Target, a pantoate--beta-alanine ligase-like protein from Mesangiospermae (possibly a single domain of it): MSLPINKSLSIAKFAVQTGQVSCKELINSVMQEISESGGKIDYAEIEDQESLEAVEEIKKPIVFCIAAWFGKVRLIDDIEISV

Starting nanobody (VHH): EVQLQASGGGLVQAGGSLRLSCAASGRTSDIDIVAWFRQAPGKEREFVTAILWFSGLTSYTDSVKGRFTISRDNAKNTVYLEMNSLKPEDTAVYYCATMRVSSNFNALDESSYDYWGQGTQVTVSS

The site is a mostly helical surface of the target, spanning Lys7 to Thr18 and Glu25 to Glu36, with Gly19 and Gln20 in a loop between. At the start, all three of the nanobody's CDR loops meet the target's Phe14. Numbering is sequential along each chain and follows no antibody scheme.

All structures and binding outcomes here are computed, and none has been measured. Each design mutates the running best, is compared with it, and is set aside unless it replaces it.

The first design is A107F. In the binder's CDR3, Ala107 rests on the target's Phe14 and hydrogen-bonds to Gln17 through its backbone. The mutation is expected to reduce affinity. The complex can no longer be modelled with confidence, perhaps because a ring does not fit where a methyl group sat.

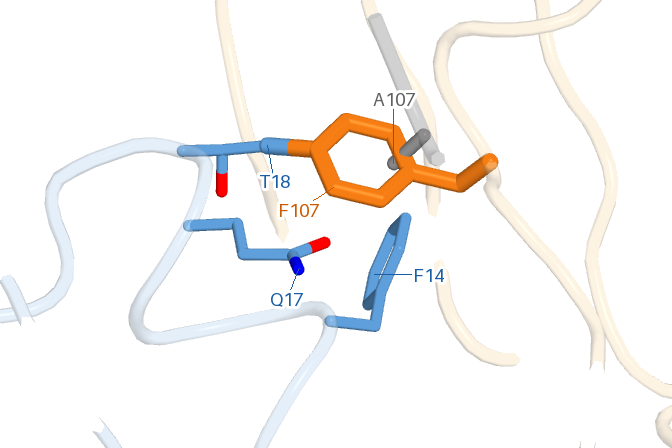
A107F near the target's Phe14, Gln17 and Thr18, with the old side chain gray, the new one orange and target residues blue. In every panel, a dashed line is a polar contact in that particular model; the description keeps to bonds found in a majority of the models.

L57F replaces a CDR2 leucine that also lies against the target's Phe14. Expected affinity is about the same, so the starting design stays. The ring reaches the target's Phe14, Ala15 and Ser29, and the binder's Phe47 meets Thr18. A larger hydrophobic group seems tolerated, with no evident benefit.

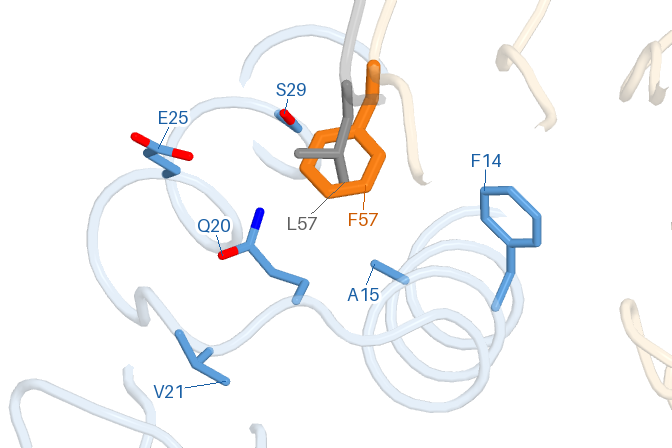
L57F with the target's Phe14, Ala15, Glu25 and Ser29.

L52I+S102Y changes Leu52 in CDR2, which touches the target's Ile11 and Phe14, and Ser102 in CDR3, which has no steady partner. The pair is expected to enhance affinity greatly and becomes the running best. Ile52 keeps the Ile11 contact, while Tyr102 only grazes the target's Ser10. The binder's Leu57 moves from Phe14 to Leu26, its Ser55 gains a hydrogen bond to Ser29, and its Phe47 meets Thr18, although backbone hydrogen bonds with Gln17 and Thr18 are lost. CDR2 may be better seated, but neither mutation can be credited alone.

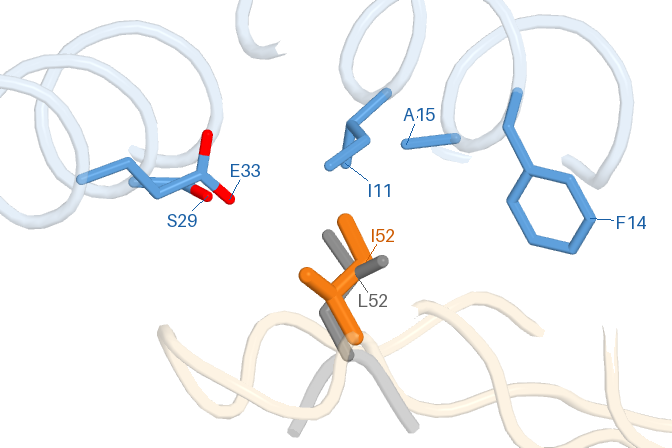
L52I with the target's Ile11, Phe14 and Ala15.

I33V shortens a CDR1 side chain in contact with the target's Phe14. It is expected to enhance affinity and is carried forward. Valine still reaches the ring, and the binder's Leu108 settles against the target's Thr18. Less bulk may let the surfaces fit more closely.

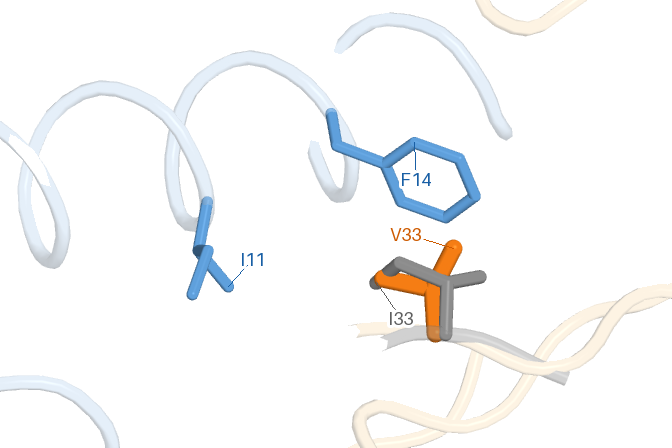
I33V beside the target's Ile11 and Phe14.

S55N+L57P alters two CDR2 residues. Ser55 hydrogen-bonds to the target's Ser29, and Leu57 now nestles among Gln20, Glu25, Leu26 and Ser29. A large reduction in affinity is expected. Asn55 bonds to the target's Glu33 instead, Pro57 has no lasting contact, and the binder's Thr58 loses its backbone bond to Gln20. Proline may both vacate the leucine's niche and distort the backbone, though the asparagine could contribute.

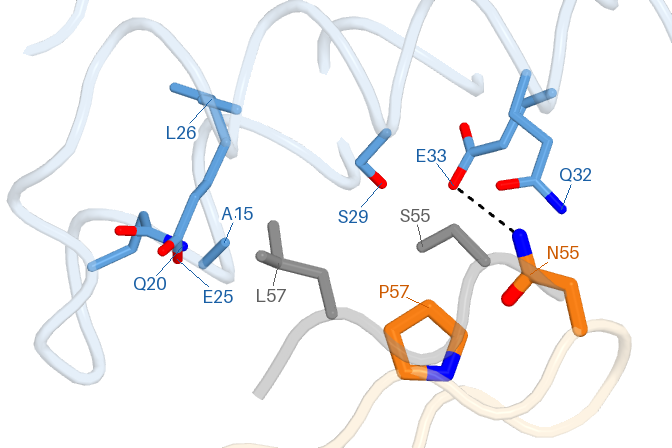
S55N+L57P with the target's Gln20, Leu26, Ser29 and Glu33.

L57K changes only that leucine, in its niche by the target's Leu26. This is expected to reduce affinity sharply. Lysine hydrogen-bonds to the target's Ser29 but loses the packing, and the binder's Ser55 lets go of Ser29. A charged, flexible chain is probably a poor substitute for a snug hydrophobic one.

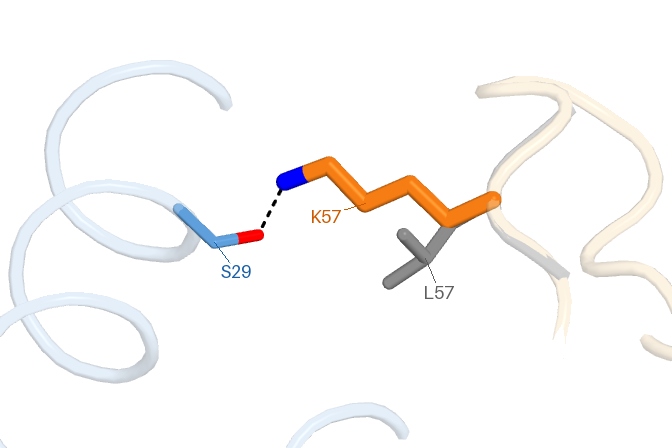
L57K by the target's Ser29, with the old binder laid onto the new pose.

In F54Y+T58Y, both in CDR2, the outgoing Phe54 leans on the target's Glu33 and Thr58 makes the backbone bond to Gln20. Expected affinity falls steeply. Tyr54 finds no steady partner, Tyr58 only brushes Gln20, and the binder's Ser55 and Leu57 lose some packing. The added bulk at either position may displace the loop.

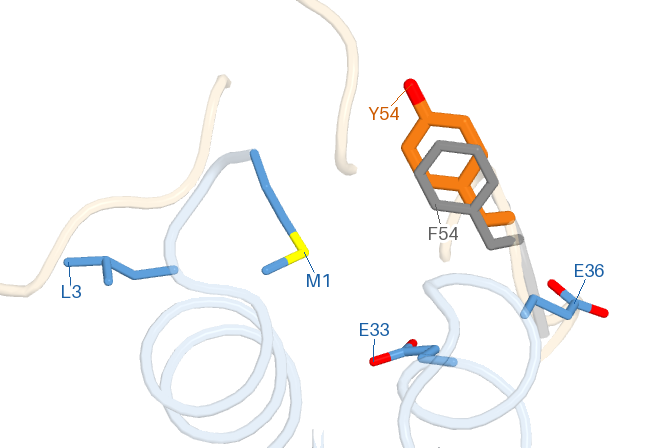
F54Y with the target's Met1, Leu3, Glu33 and Glu36.

D32Q+N106Y replaces Asp32 in CDR1, which forms a salt bridge with the target's Lys7 and touches Ile11, and Asn106 in CDR3, which skims Gln17. The design is expected to reduce affinity. The glutamine makes only faint contact with Lys7 and Ile11, and Tyr106 remains marginal. Losing the salt bridge is a plausible cause, even though the binder's Arg100 no longer sits near the like-charged Lys7.

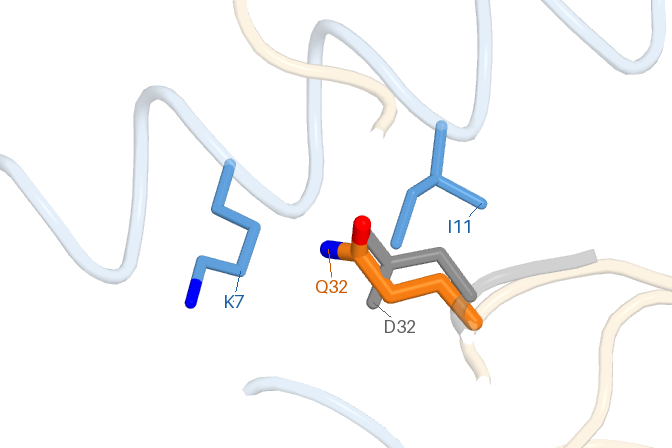
D32Q facing the target's Lys7 and Ile11.

L57G+V101I takes Leu57 from its niche around the target's Leu26 and enlarges Val101, a CDR3 residue lying on Ser10 and Ile11. Affinity is expected to be much lower. Ile101 adds a contact with the target's Phe14, but Gly57 holds nothing and the binder's Ser55 loses Ser29. The missing leucine likely dominates, so isoleucine's own effect is unknown.

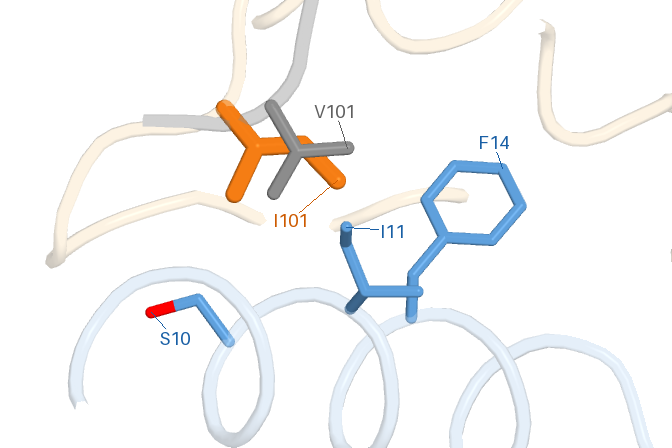
V101I against the target's Ser10, Ile11 and Phe14.

A50D+S55T changes Ala50, in CDR2 against the target's Phe14, and Ser55, the partner of Ser29. The pair is expected to reduce affinity considerably. Asp50 adds a hydrogen bond to the target's Thr18, and Thr55 keeps its bond while reaching Gln32 and Glu33. However, the binder's Leu57 loses Leu26 and Ser29, and its Thr58 loses the Gln20 bond. Burying a charge beside Phe14 may be costly, or threonine may shift the loop.

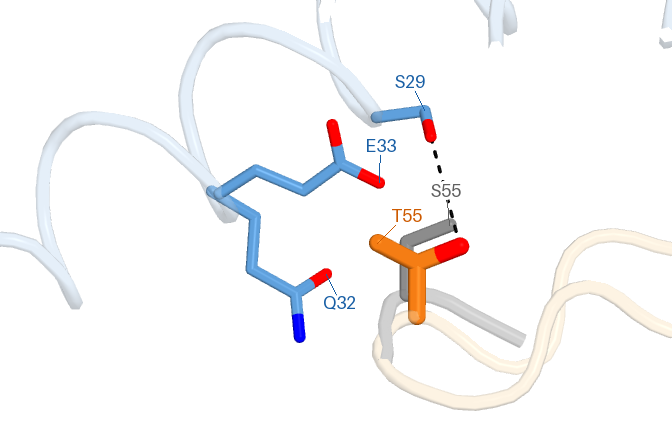
S55T with the target's Ser29, Gln32 and Glu33.

D32E+L57V lengthens the acid paired with the target's Lys7 and shortens the leucine beside Leu26. A marked loss of affinity is expected. Glu32 preserves the salt bridge but leaves Ile11, while Val57 lies on the target's Phe14 instead. The binder's Ser55 and Thr58 both lose their hydrogen bonds, suggesting that valine may be too short to hold CDR2 in place.

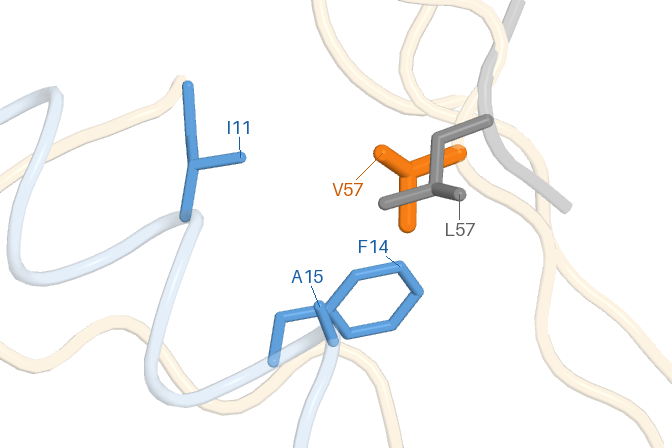
L57V near the target's Ile11, Phe14 and Ala15, with the old binder laid onto the new pose.

L57M+A107M puts methionine in place of both Leu57, by the target's Leu26, and Ala107, against Phe14 and Gln17. This is expected to reduce affinity greatly. No reliable binding geometry emerges. Crowding at 107 would agree with A107F, but the two mutations cannot be separated.

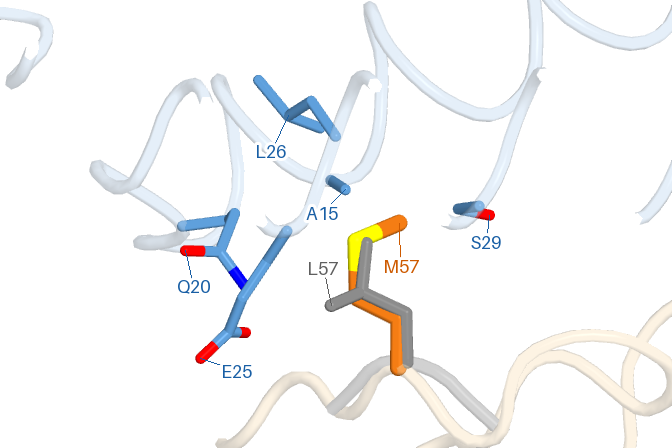
L57M among the target's Gln20, Glu25, Leu26 and Ser29.

I52L+L108A restores the original leucine where Ile52 touches the target's Ile11, and trims Leu108, the CDR3 residue on Thr18. Expected affinity drops a long way. The modelled complex is too uncertain for contacts to explain this. Undoing part of an earlier gain could matter, as could removing the cover over Thr18.

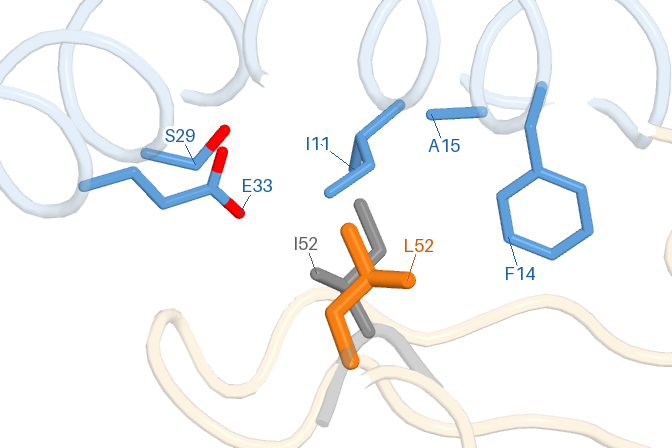
I52L with the target's Ile11, Phe14 and Ala15.

D32S+N106F removes the binder's acid from the target's Lys7 and Ile11 and replaces Asn106 at the fringe of Gln17. A severe reduction in affinity is expected. Again there is no dependable model of the complex. Like D32Q+N106Y, this design couples a lost charge with a ring at 106, and either could be responsible.

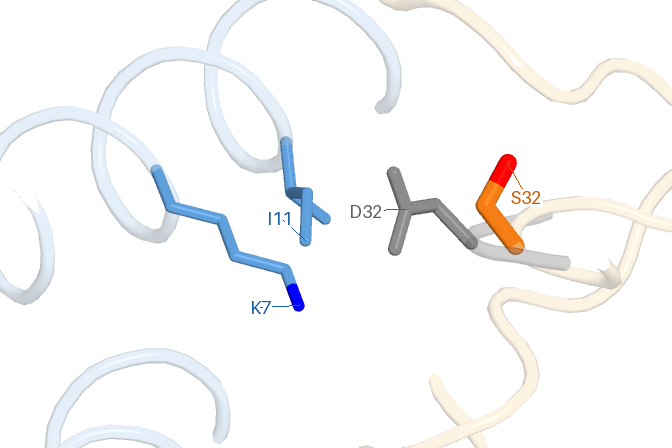
D32S next to the target's Lys7 and Ile11.

V33A+F54L shrinks the binder's Val33, on the target's Phe14, and its Phe54, on Glu33. Together they are expected to enhance affinity, making this the running best. Ala33 still touches Phe14, and Leu54 lies along the target's Glu33 and Glu36. The binder's Ser55 also reaches Gln32, and its Ser59 reaches Gly19. Smaller side chains may allow a closer fit, though their separate shares are unknown.

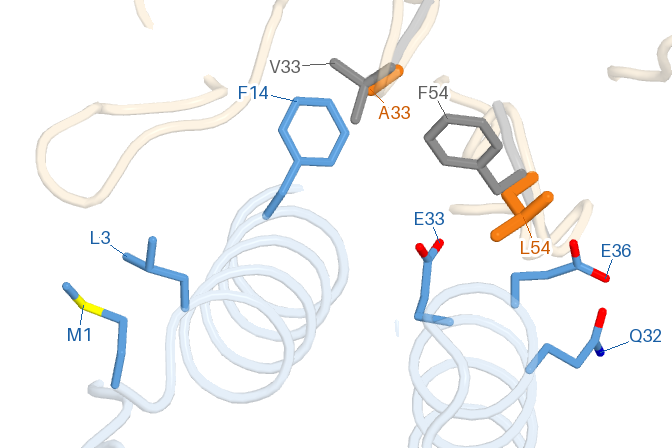
V33A+F54L with the target's Phe14, Gln32, Glu33 and Glu36.

L54F+F105L reverts Leu54, on the target's Glu33 and Glu36, and replaces Phe105, a CDR3 ring spanning Ser10, Lys13, Phe14 and Gln17. The design is expected to reduce affinity. Phe54 merely grazes the target's Gln32, while Leu105 packs only against Phe14, with a backbone bond to Gln17. Both positions cover less of the target, which probably explains the decline.

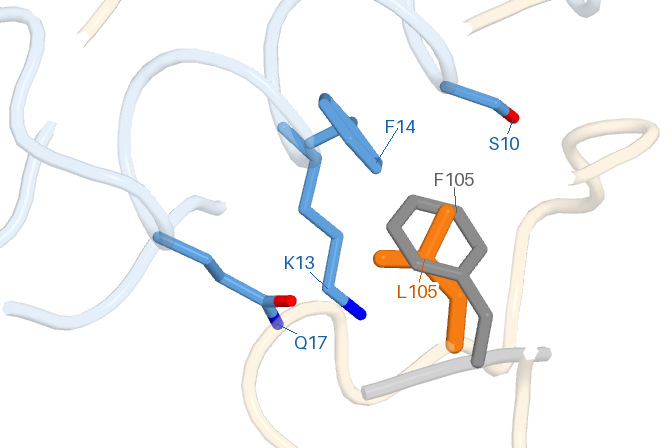
F105L over the target's Ser10, Lys13, Phe14 and Gln17.

N106L swaps the binder's asparagine that skims the target's Gln17. Expected affinity is essentially unchanged, and the running best stands. Leucine makes equally slight contact, while the binder's Leu54 gains a backbone bond to the target's Gln32 as Ser55 loses touch with it. Position 106 appears peripheral.

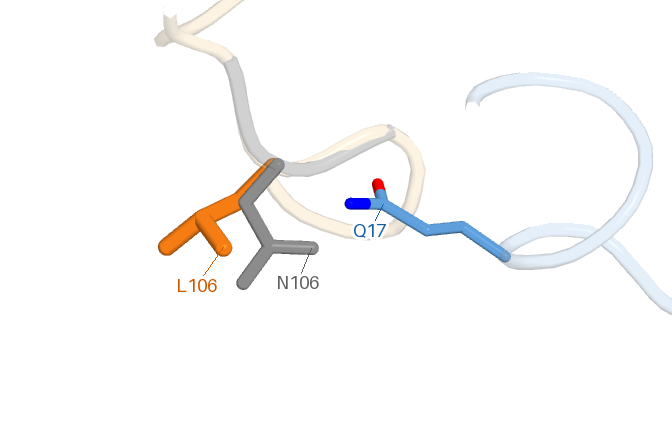
N106L beside the target's Gln17.

L57N puts a polar side chain of similar size where leucine meets the target's Gln20, Glu25, Leu26 and Ser29. It is expected to reduce affinity strongly. Asparagine scarcely reaches Ser29, the binder's Leu54 leaves Glu33 and Glu36, and its Ser55 loses the hydrogen bond. Size alone seems insufficient, and hydrophobic packing at 57 probably steadies the neighbouring residues.

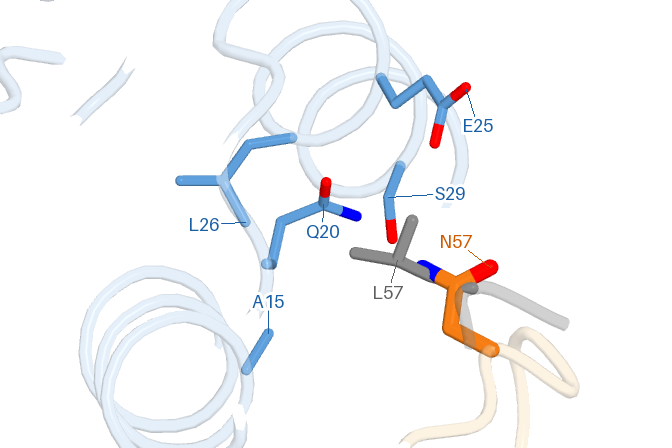
L57N amid the target's Gln20, Glu25, Leu26 and Ser29.

V101N+Y113R changes two CDR3 residues, Val101 on the target's Ser10 and Ile11, and Tyr113 on Phe14. Much weaker affinity is expected. Neither replacement keeps a steady contact, and the binder's Asp32, Ala33 and Leu57 lose Ile11, Phe14 and Leu26, respectively. New hydrogen bonds elsewhere apparently cannot make up for uncovering the hydrophobic patch.

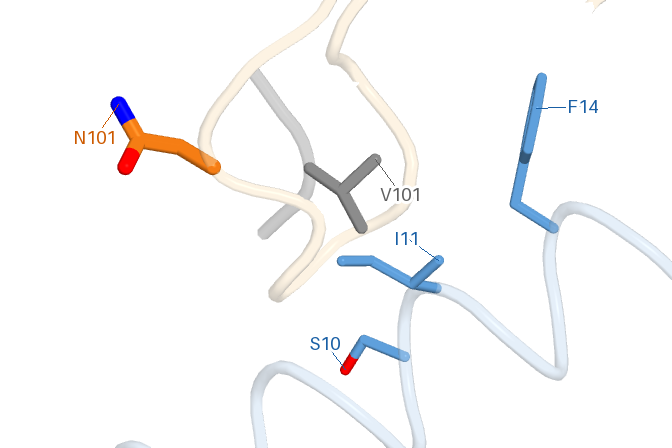
V101N with the target's Ser10, Ile11 and Phe14.

The best design overall carries I33A+L52I+F54L+S102Y. It has a confidently modelled interface and is expected to have far higher affinity than the starting nanobody.

Its sequence: EVQLQASGGGLVQAGGSLRLSCAASGRTSDIDAVAWFRQAPGKEREFVTAIIWLSGLTSYTDSVKGRFTISRDNAKNTVYLEMNSLKPEDTAVYYCATMRVYSNFNALDESSYDYWGQGTQVTVSS

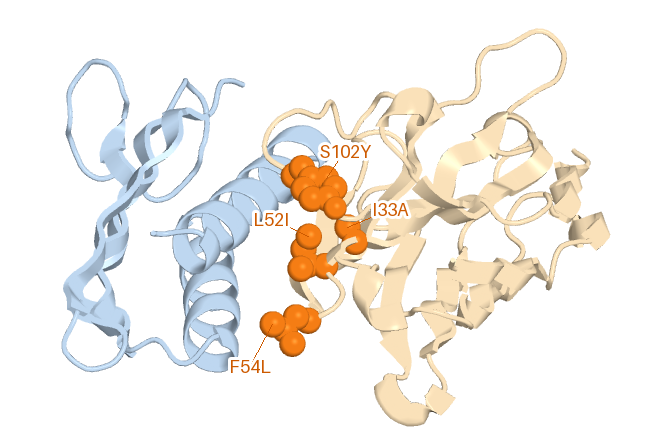
The final complex, with the target pale blue, the binder pale orange and the side chains that differ from the start as orange spheres.

For this target, the predictions favor a close, largely hydrophobic cover over Ile11 and Phe14. The binder supplies it with small residues at 33, 50 and 107, branched ones in Ile52 and Val101, and Met99, Phe105 and Tyr113 around them. Its Phe47, Ser59 and Leu108 extend the contact to the target's Thr18.

Along the target's other helical stretch, the predictions favor leucine at binder position 57, seated by Leu26. Phenylalanine is tolerated there in the starting design, but every replacement in later designs comes with a large expected loss, shown in isolation for lysine and asparagine. The favored neighbours are Leu54 along the target's Glu33 and Glu36, Ser55 bonding to Ser29, and Thr58 with its backbone bonded to Gln20. An acid at binder position 32, facing the target's Lys7, also appears worth keeping, whereas 106 offers little.

The predictions argue against bulk at 107, polar or charged residues at 57, and trading hydrophobic packing for extra hydrogen bonds. They also disfavor charges beside Phe14, although that preference, like several others here, rests on paired mutations and is less certain.